# Design review: a minibinder against a peptidase S24/S26 domain protein

The target was a peptidase S24/S26A/S26B/S26C domain-containing protein.

Target sequence: MYQGWLGQGWLGHNGVVWWRPNTWGIAKVEGLSMVPTLAPRDKILVHYGAHWGVGDIVLVSQGLRTDVKRVTQVTGQEVWVEGDNALVSIDSRQYGSIAIEQVVAKAIVRLPNLRWKFGSRTKQ

Starting binder sequence: DEVVVYHFNSKNYSEEERAERVRNIGDLLLDDQEDIEGKEAAIKFAKAIEDIINEISESDKDPEKNADKVEKKIEKRIQEFLEELEKAKAQ

Here is the predicted structure of the unmutated complex.
């Protein structure tokens, strides 16, 4: 099986995942692995093609799903990732390092939580 | 530990497809809340983000410089947006 197209990046099979320079997106956090840094329903602006390193929060392709983790170590072409919530995170502590190509995007900034501005107030 | 990602950078999409994408991002930002006023604000915010990204991506092809510029502009827009919401809430 081909692993992707030359010079164009790759496509995920669990949805449309584009790995191209200057591609931007908004990711909605749905897990607990990054608590307290990121909570479920947090929205983050992500950038495909941005440089990242140790300490950065990144999106990790795991075939059919995309996870959000922190890079804690980089050795050659291998990356060690951990969720900030060690109690619940399933990450490199369980499955070991990942290939550098599995790091598909860098988290740039957390967007405001508009839910509390409109949904938490009782309507009159 | 999953995320759902909606992508902005779409040079070949029609205005209708762009509008659909911005609406979907707006719905994402509100977590499916039914508040019409909140939805309009979220869509407006999503559109502002997309405009910033597109403008900078057209003018600067260096991904690292592009990312820094977008981040700084988005942070400013976030602060402006929060101030706007505070004014509306204090009414």
């Amino acid at each position: 099986m081909y692993q992707g197209w030359l010079g164009q990046g790759w496509l995920g099979h669990n949805g449309v995942v584009w790995w191209r320079p200057n591609t931007w997106g908004i990711a909605k956090v749905e897990g607990l692995s990054m608590v307290p840094t990121l909570a479920p329903r947090d929205k983050i602006l992500v950038h495909y093609g941005a440089h990242w390193g140790v300490g950065d929060i990144v999106l990790v392709s795991q075939g059919l799903r995309t996870d959000v983790k922190r890079v804690t170590q980089v050795t050659g072409q291998e990356v060690w990732v951990e969720g900030d919530n060690a109690l619940v995170s399933i990450d490199s502590r369980q499955y070991g390092s990942i290939a550098i190509e599995q790091v598909v995007a860098k988290a740039i900034v957390r967007l405001p939580n508009l839910r509390w501005k409109f949904g938490s107030r009782t309507k009159q | 530990d999953e995320v759902v990602v909606y992508h902005f950078n779409s040079k070949n999409y029609s205005e209708e497809e762009r509008a659909e994408r911005v609406r979907n991002i707006g719905d994402l930002l509100l977590d499916d809340q039914e508040d019409i006023e909140g939805k309009e604000a979220a869509i407006k915010f999503a559109k502002a983000i997309e405009d910033i990204i597109n403008e900078i991506s057209e003018s600067d092809k260096d991904p690292e410089k592009n990312a820094d510029k977008v981040e700084k502009k988005i942070e400013k827009r976030i602060q402006e947006f929060l101030e706007e919401l505070e004014k509306a809430k204090a009414q």

All structures and binding changes described here were computed predictions, not laboratory measurements.

## Step 1: N9H + K61R

The starting design served as the first reference. N9H + K61R changed two of its loop residues, Asn9 and Lys61, neither in consistent contact with the target. The prediction was that, if tested, the pair should come out level with the reference.

His9 leaned against target Trp19, Arg61 found no lasting partner, and binder Ile49 lost contact with target Leu111. The new aromatic contact may have been too peripheral to matter, or offset by that loss. Neither replacement was kept.

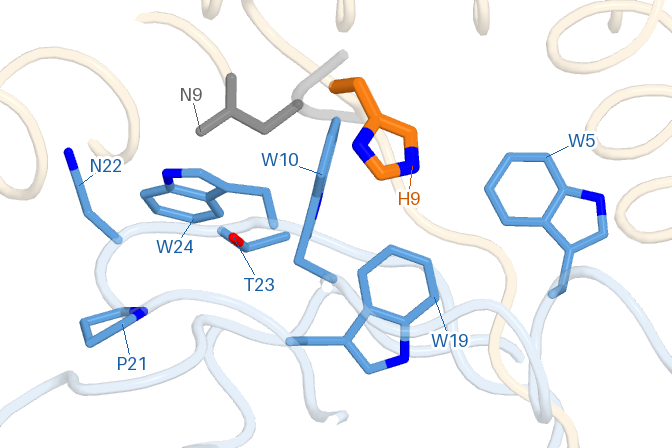
N9H near target Trp19, Asn22 and Trp24, with the old side chain in gray, the new one in orange and target residues in blue. In every panel, a dashed line is a polar contact in that particular model; only those that persist from model to model count as bonds in the text.

## Step 2: E2K

E2K reversed the charge of Glu2, in the binder's strand, which made a backbone hydrogen bond with target Glu30 while sitting close to its like charge. Next to the reference, the variant was predicted to bind equally well.

Lys2 retained the backbone bond without the repulsion. Binder Asp1 added contacts with target Leu32, Ser33 and Val68, while binder Glu86 lost its salt bridge to target Lys117. The repulsion had apparently cost little, and Glu2 stayed.

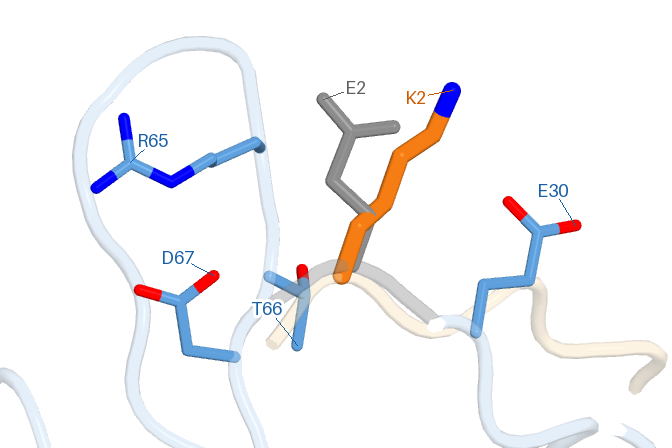
E2K beside target Glu30, Arg65, Thr66 and Asp67.

## Step 3: D1H + V3S

D1H + V3S altered the same strand. Asp1 had hydrogen-bonded to target Ser33 and formed a salt bridge with target Lys69. Val3 had nestled among target Ala27, Lys28, Leu59, Thr66 and Val68. The modelled binder matched the reference.

His1 only grazed the target, and Ser3 gave up the valine's packing but preserved its backbone bond with target Thr66. This suggested that the strand relied more on backbone pairing than on these side chains. The pair was set aside.

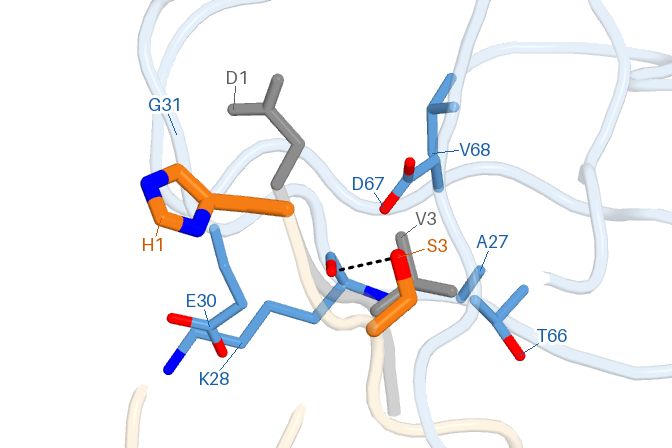
D1H + V3S among target Ala27, Lys28, Glu30, Thr66 and Val68.

## Step 4: I53R

I53R put arginine in the binder's second helix, where Ile53 had rested against target Trp24. It seemed from the prediction that this left affinity far lower.

The variant could not be placed reliably on the target, so its contacts were unknown. A long, charged side chain plausibly suited this site much less than a compact hydrophobic one. Ile53 was retained.

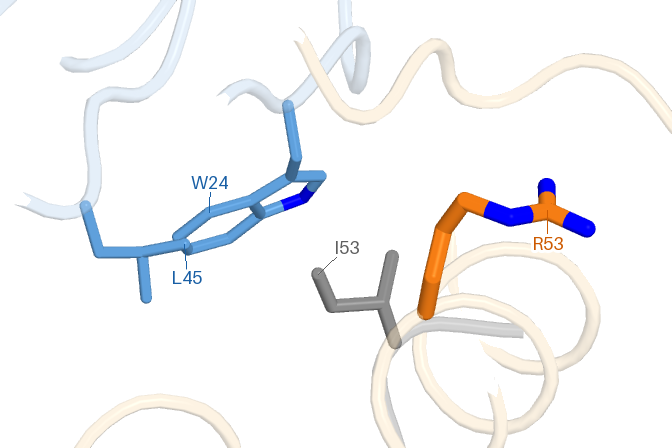
I53R with target Trp24 and Leu45, the variant overlaid on the earlier design's pose.

## Step 5: I49H

One turn away, I49H replaced an isoleucine that had touched target Leu111. Judging by the computed result, it probably impaired binding severely.

No dependable binding arrangement emerged. The polar ring may have disrupted hydrophobic packing against the target or within the binder itself. The reference was unchanged.

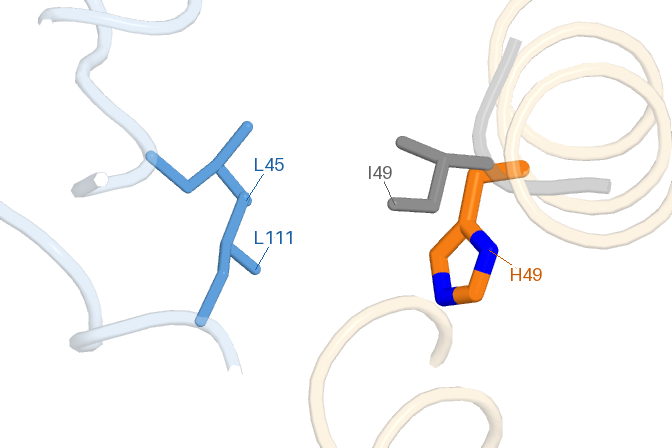
I49H with target Leu45 and Leu111.

## Step 6: L29E + E37L

L29E + E37L changed Leu29, which lay against target Lys43 from the binder's first helix, and Glu37, which brushed target Phe118 from the second. After these replacements, the binder was expected to hold the target far more loosely than the reference did.

The modelled complex was too uncertain to read contacts from. Placing a charge near target Leu111 and Leu114 was a plausible cause, but neither replacement was tried alone. Both were dropped.

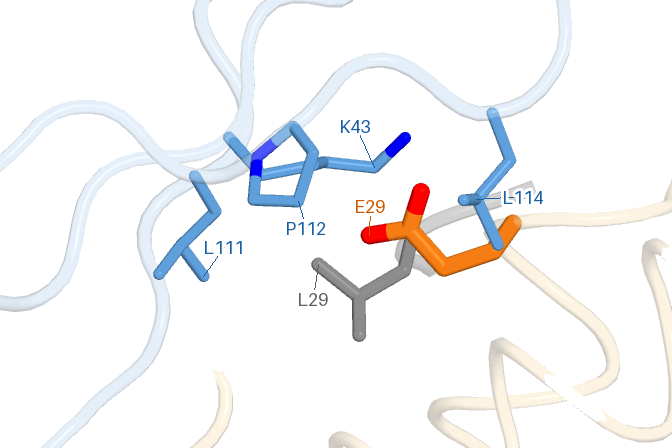
L29E with target Lys43, Leu111, Pro112 and Leu114.

## Step 7: F8I

F8I changed the loop just after the binder's strand. Phe8 had covered target Trp24, Gly25 and Ile26 and shared a backbone hydrogen bond with that tryptophan. If tested, the variant was expected to come out ahead of the reference.

Ile8 preserved all those interactions. Binder Val5, Pro63 and Ile74 gained contacts with target Gly25, Gly49 and Val109, respectively, while binder Glu64 stopped packing against target His51. A smaller, branched side chain may have let the binder settle more snugly. The F8I variant became the reference.

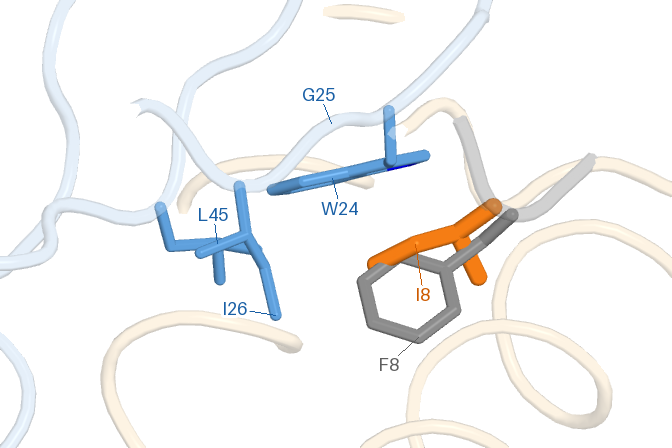
F8I beside target Trp24, Gly25, Ile26 and Leu45.

## Step 8: E2D + L28I

E2D + L28I shortened strand residue Glu2, the backbone partner of target Glu30, and reshaped Leu28 in the first helix. That leucine had touched target Ile26, Lys28 and Lys43, with a hydrogen bond from its backbone to the last. Next to the reference, the variant bound worse in the prediction.

Asp2 added hydrogen bonds to target Gly31, Ser33 and Thr66 and a salt bridge to target Lys69, but approached the like charge of target Asp67. Ile28 retained only the packing against target Lys43. Either the repulsion or the poorer helix fit could have outweighed the new bonds, and neither replacement was kept.

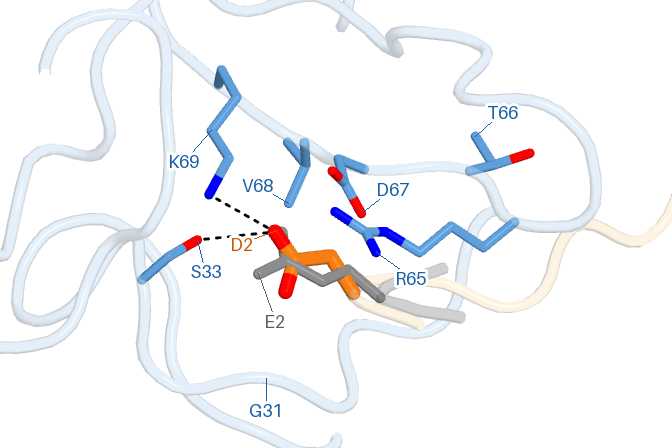
E2D among target Gly31, Ser33, Thr66, Asp67 and Lys69.

## Step 9: G38P + E64K

G38P + E64K replaced Gly38, a second-helix residue with no persistent target contact, and Glu64, which hydrogen-bonded from the third helix to the backbone of target His51. This binder was predicted to underperform the reference.

Pro38 stayed clear of the target, and Lys64 merely skimmed target Asn22. Binder Glu71 gained a salt bridge with target Lys106, but the contacts that had arrived with F8I disappeared. The lost hydrogen bond or helix strain from proline might have been responsible. The pair was discarded.

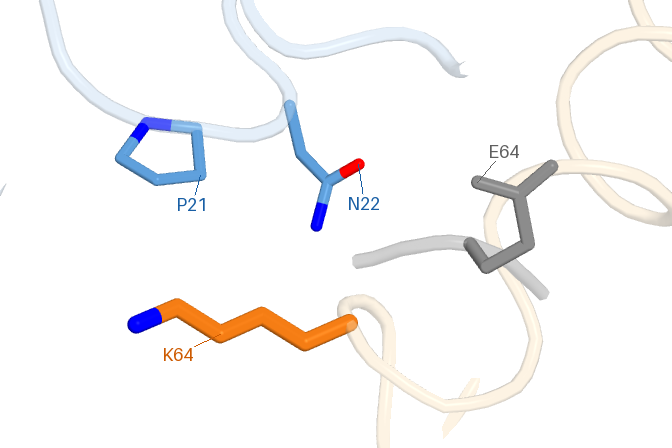
E64K near target Pro21 and Asn22, with the old binder overlaid on the new pose.

## Step 10: F81N

F81N put a small polar side chain in the third helix, where Phe81 had pressed against target Leu114. The replacement appeared to leave predicted affinity lower.

Asn81 made no sustained contact, and binder Glu37, Pro63 and Ile74 also lost packing against the target. The target leucine likely needed a large nonpolar partner. Phe81 stayed.

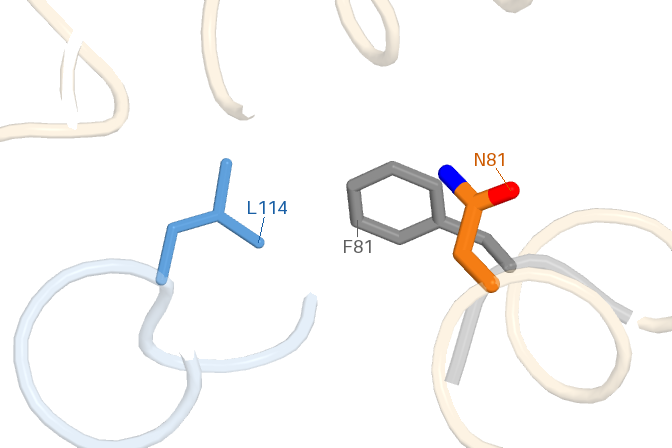
F81N with target Leu114.

## Step 11: V4T + S57E

V4T + S57E changed strand residue Val4, backbone-paired with target Lys28, and second-helix residue Ser57, in faint contact with target Asn22 and Trp24. As modelled, the pair probably made no difference to binding.

Thr4 kept the pairing and added a hydrogen bond to target Glu30. Glu57 met target Asn22 and hydrogen-bonded to target Trp24. These polar bonds may only have repaid the cost of displacing water. The reference stood.

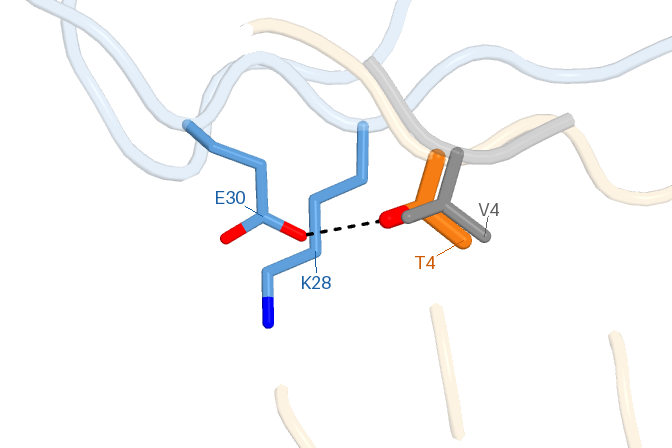
V4T beside target Lys28 and Glu30.

## Step 12: V3Y + L85I

V3Y + L85I enlarged strand residue Val3, seated among target Ala27, Leu59, Thr66 and Val68, and changed Leu85, a third-helix residue without a stable contact in the reference. Afterward, the modelled binder held the target about as tightly as the reference did.

Tyr3 traded target Ala27 and Leu59 for target Val29 and Asp67, and lost the backbone bond with target Thr66. Ile85 reached target Phe118. Gains and losses may have cancelled, and neither replacement was carried forward.

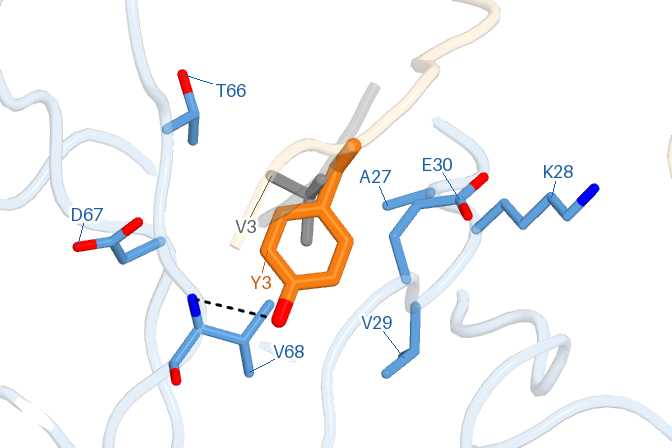
V3Y among target Ala27, Lys28, Val29, Thr66, Asp67 and Val68.

## Step 13: I74V

I74V trimmed a methyl group from Ile74, which had touched target Val109 from the third helix. The computation indicated that, if tested, it should finish ahead of the reference.

Val74 lay against target Leu45 instead. Binder Glu64 regained its packing with target His51, while binder Val5 left target Gly25. The shorter side chain perhaps seated the helix better while remaining hydrophobic. I74V joined F8I in the reference.

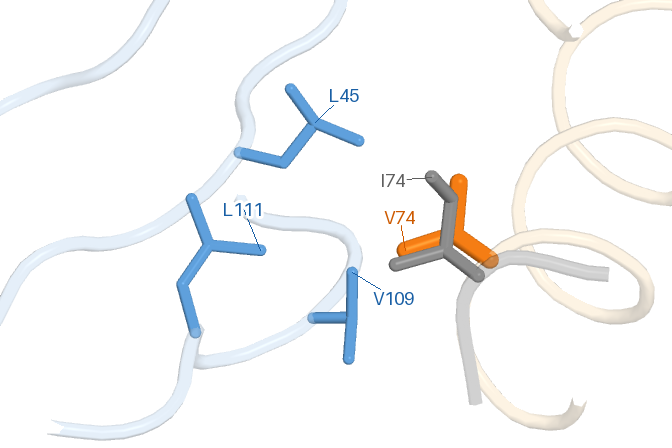
I74V with target Leu45, Val109 and Leu111.

## Step 14: P63R

P63R replaced the proline at the start of the third helix, which had rested on target Gly49. Compared with the reference, the variant was computed to bind equally well.

Arg63 hydrogen-bonded to the backbone of target Arg20 and Pro21, but came close to the former's positive charge. Binder Asn66 lost its bond to target Trp24, and binder Ala67 its contact with target His47. The exchange seemed roughly even, and Pro63 remained.

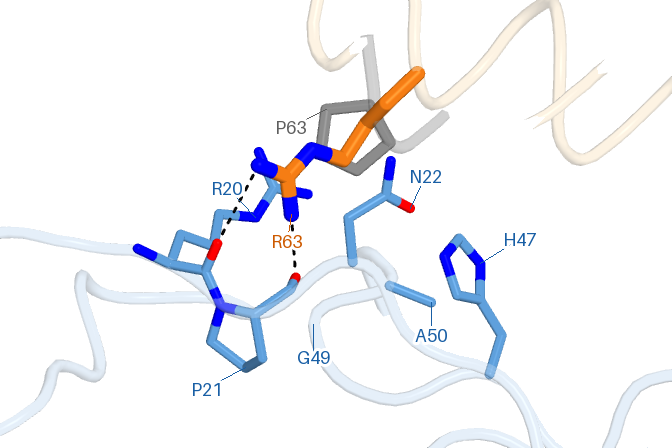
P63R among target Arg20, Pro21, Asn22, His47 and Gly49.

## Step 15: F81H

F81H substituted a smaller, polar ring for Phe81, the third-helix partner of target Leu114. In the prediction, this binder underperformed the reference.

His81 still touched that leucine, but binder Leu28 lost its hydrogen bond to target Lys43, and binder Ala41 and Leu85 left target Phe118 and Lys117, respectively. Together with F81N, this suggested that hydrophobic bulk mattered more than contact alone. Phe81 was kept.

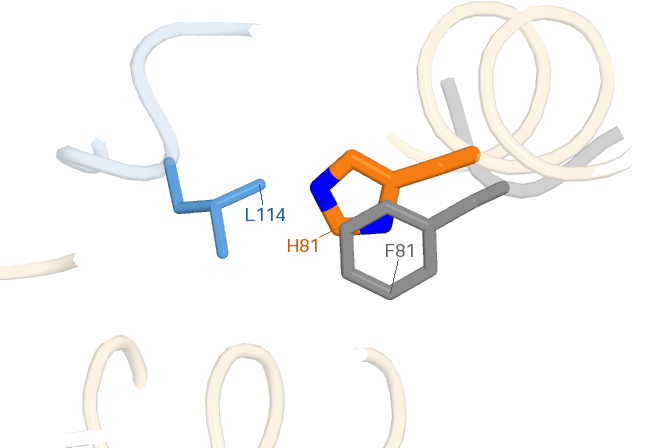
F81H with target Leu114.

## Step 16: D1A + V4T

D1A + V4T changed two strand residues. In the reference, Asp1 touched target Ser33 and was backbone-paired with target Val68, while Val4 touched target Glu30 and was paired with target Lys28. The replacements seemed to leave computed affinity higher.

Both pairings survived. Ala1 tucked against target Gly31 and bonded through its backbone to target Ser33, and Thr4 again hydrogen-bonded to target Glu30. Removing a negative charge near acidic target residues may have helped, as may the added hydroxyl. V4T had brought no gain alongside S57E, but neither it nor D1A was tried alone, so the credit went to the pair. Both entered the reference.

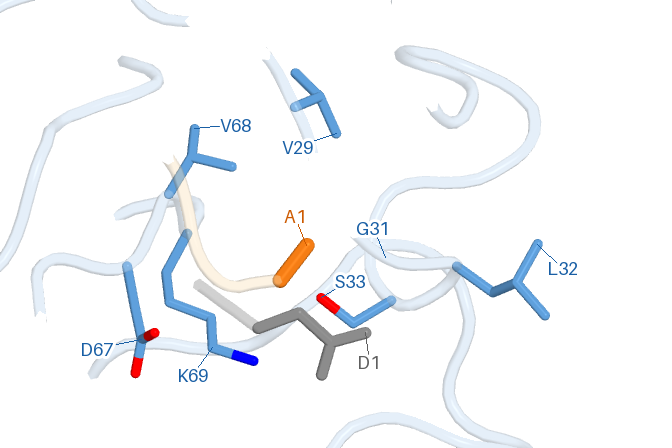
D1A among target Gly31, Ser33, Asp67, Val68 and Lys69.

## The design with D1A + V4T + F8I + I74V

The best design overall carried these four replacements. It was predicted to bind far better than the starting design, and its interface was modelled with confidence.

Final binder sequence: AEVTVYHINSKNYSEEERAERVRNIGDLLLDDQEDIEGKEAAIKFAKAIEDIINEISESDKDPEKNADKVEKKVEKRIQEFLEELEKAKAQ

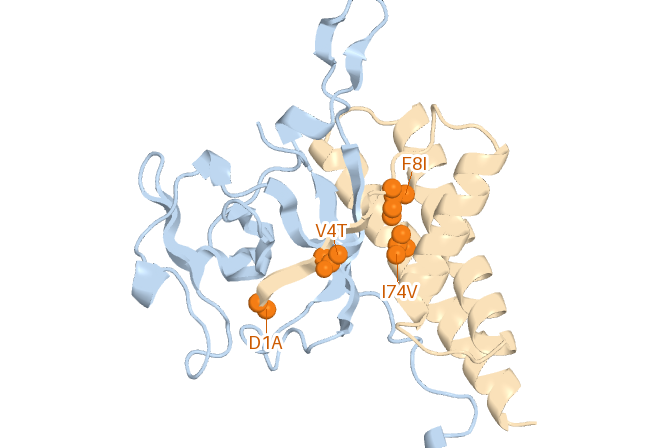
The whole final complex, with the target in pale blue, the binder in pale orange and the side chains of D1A + V4T + F8I + I74V as orange spheres.

## What this target wants from a binder

The predictions favored a binder whose first eight residues paired backbone to backbone with target Trp24, Ile26, Lys28 and Glu30, and with target Thr66 and Val68 near the tip. Ala1 and Thr4 were favored together, and isoleucine was preferred to phenylalanine at position 8. Position 2 tolerated lysine, and position 3 tolerated serine or tyrosine in paired replacements.

On the helices, the predictions favored hydrophobic side chains of the right size: binder Ile53 against target Trp24, the smaller Val74 against target Leu45, and the bulky Phe81 against target Leu114. Binder Ile49 also appeared important, although it had no steady target contact in the final model. Binder Leu28 and Leu29 seemed worth preserving, on evidence from paired replacements only. Binder Asp31 formed salt bridges with target Lys28, Arg41 and Lys43, suggesting a place for an acid, but it was never varied.

The predictions most clearly disfavored the charged or polar replacements tried at binder positions 49, 53 and 81. They also went against L29E + E37L, E2D + L28I and G38P + E64K. Extra contacts from binder positions 9, 57 and 63 brought no predicted gain in the variants tried.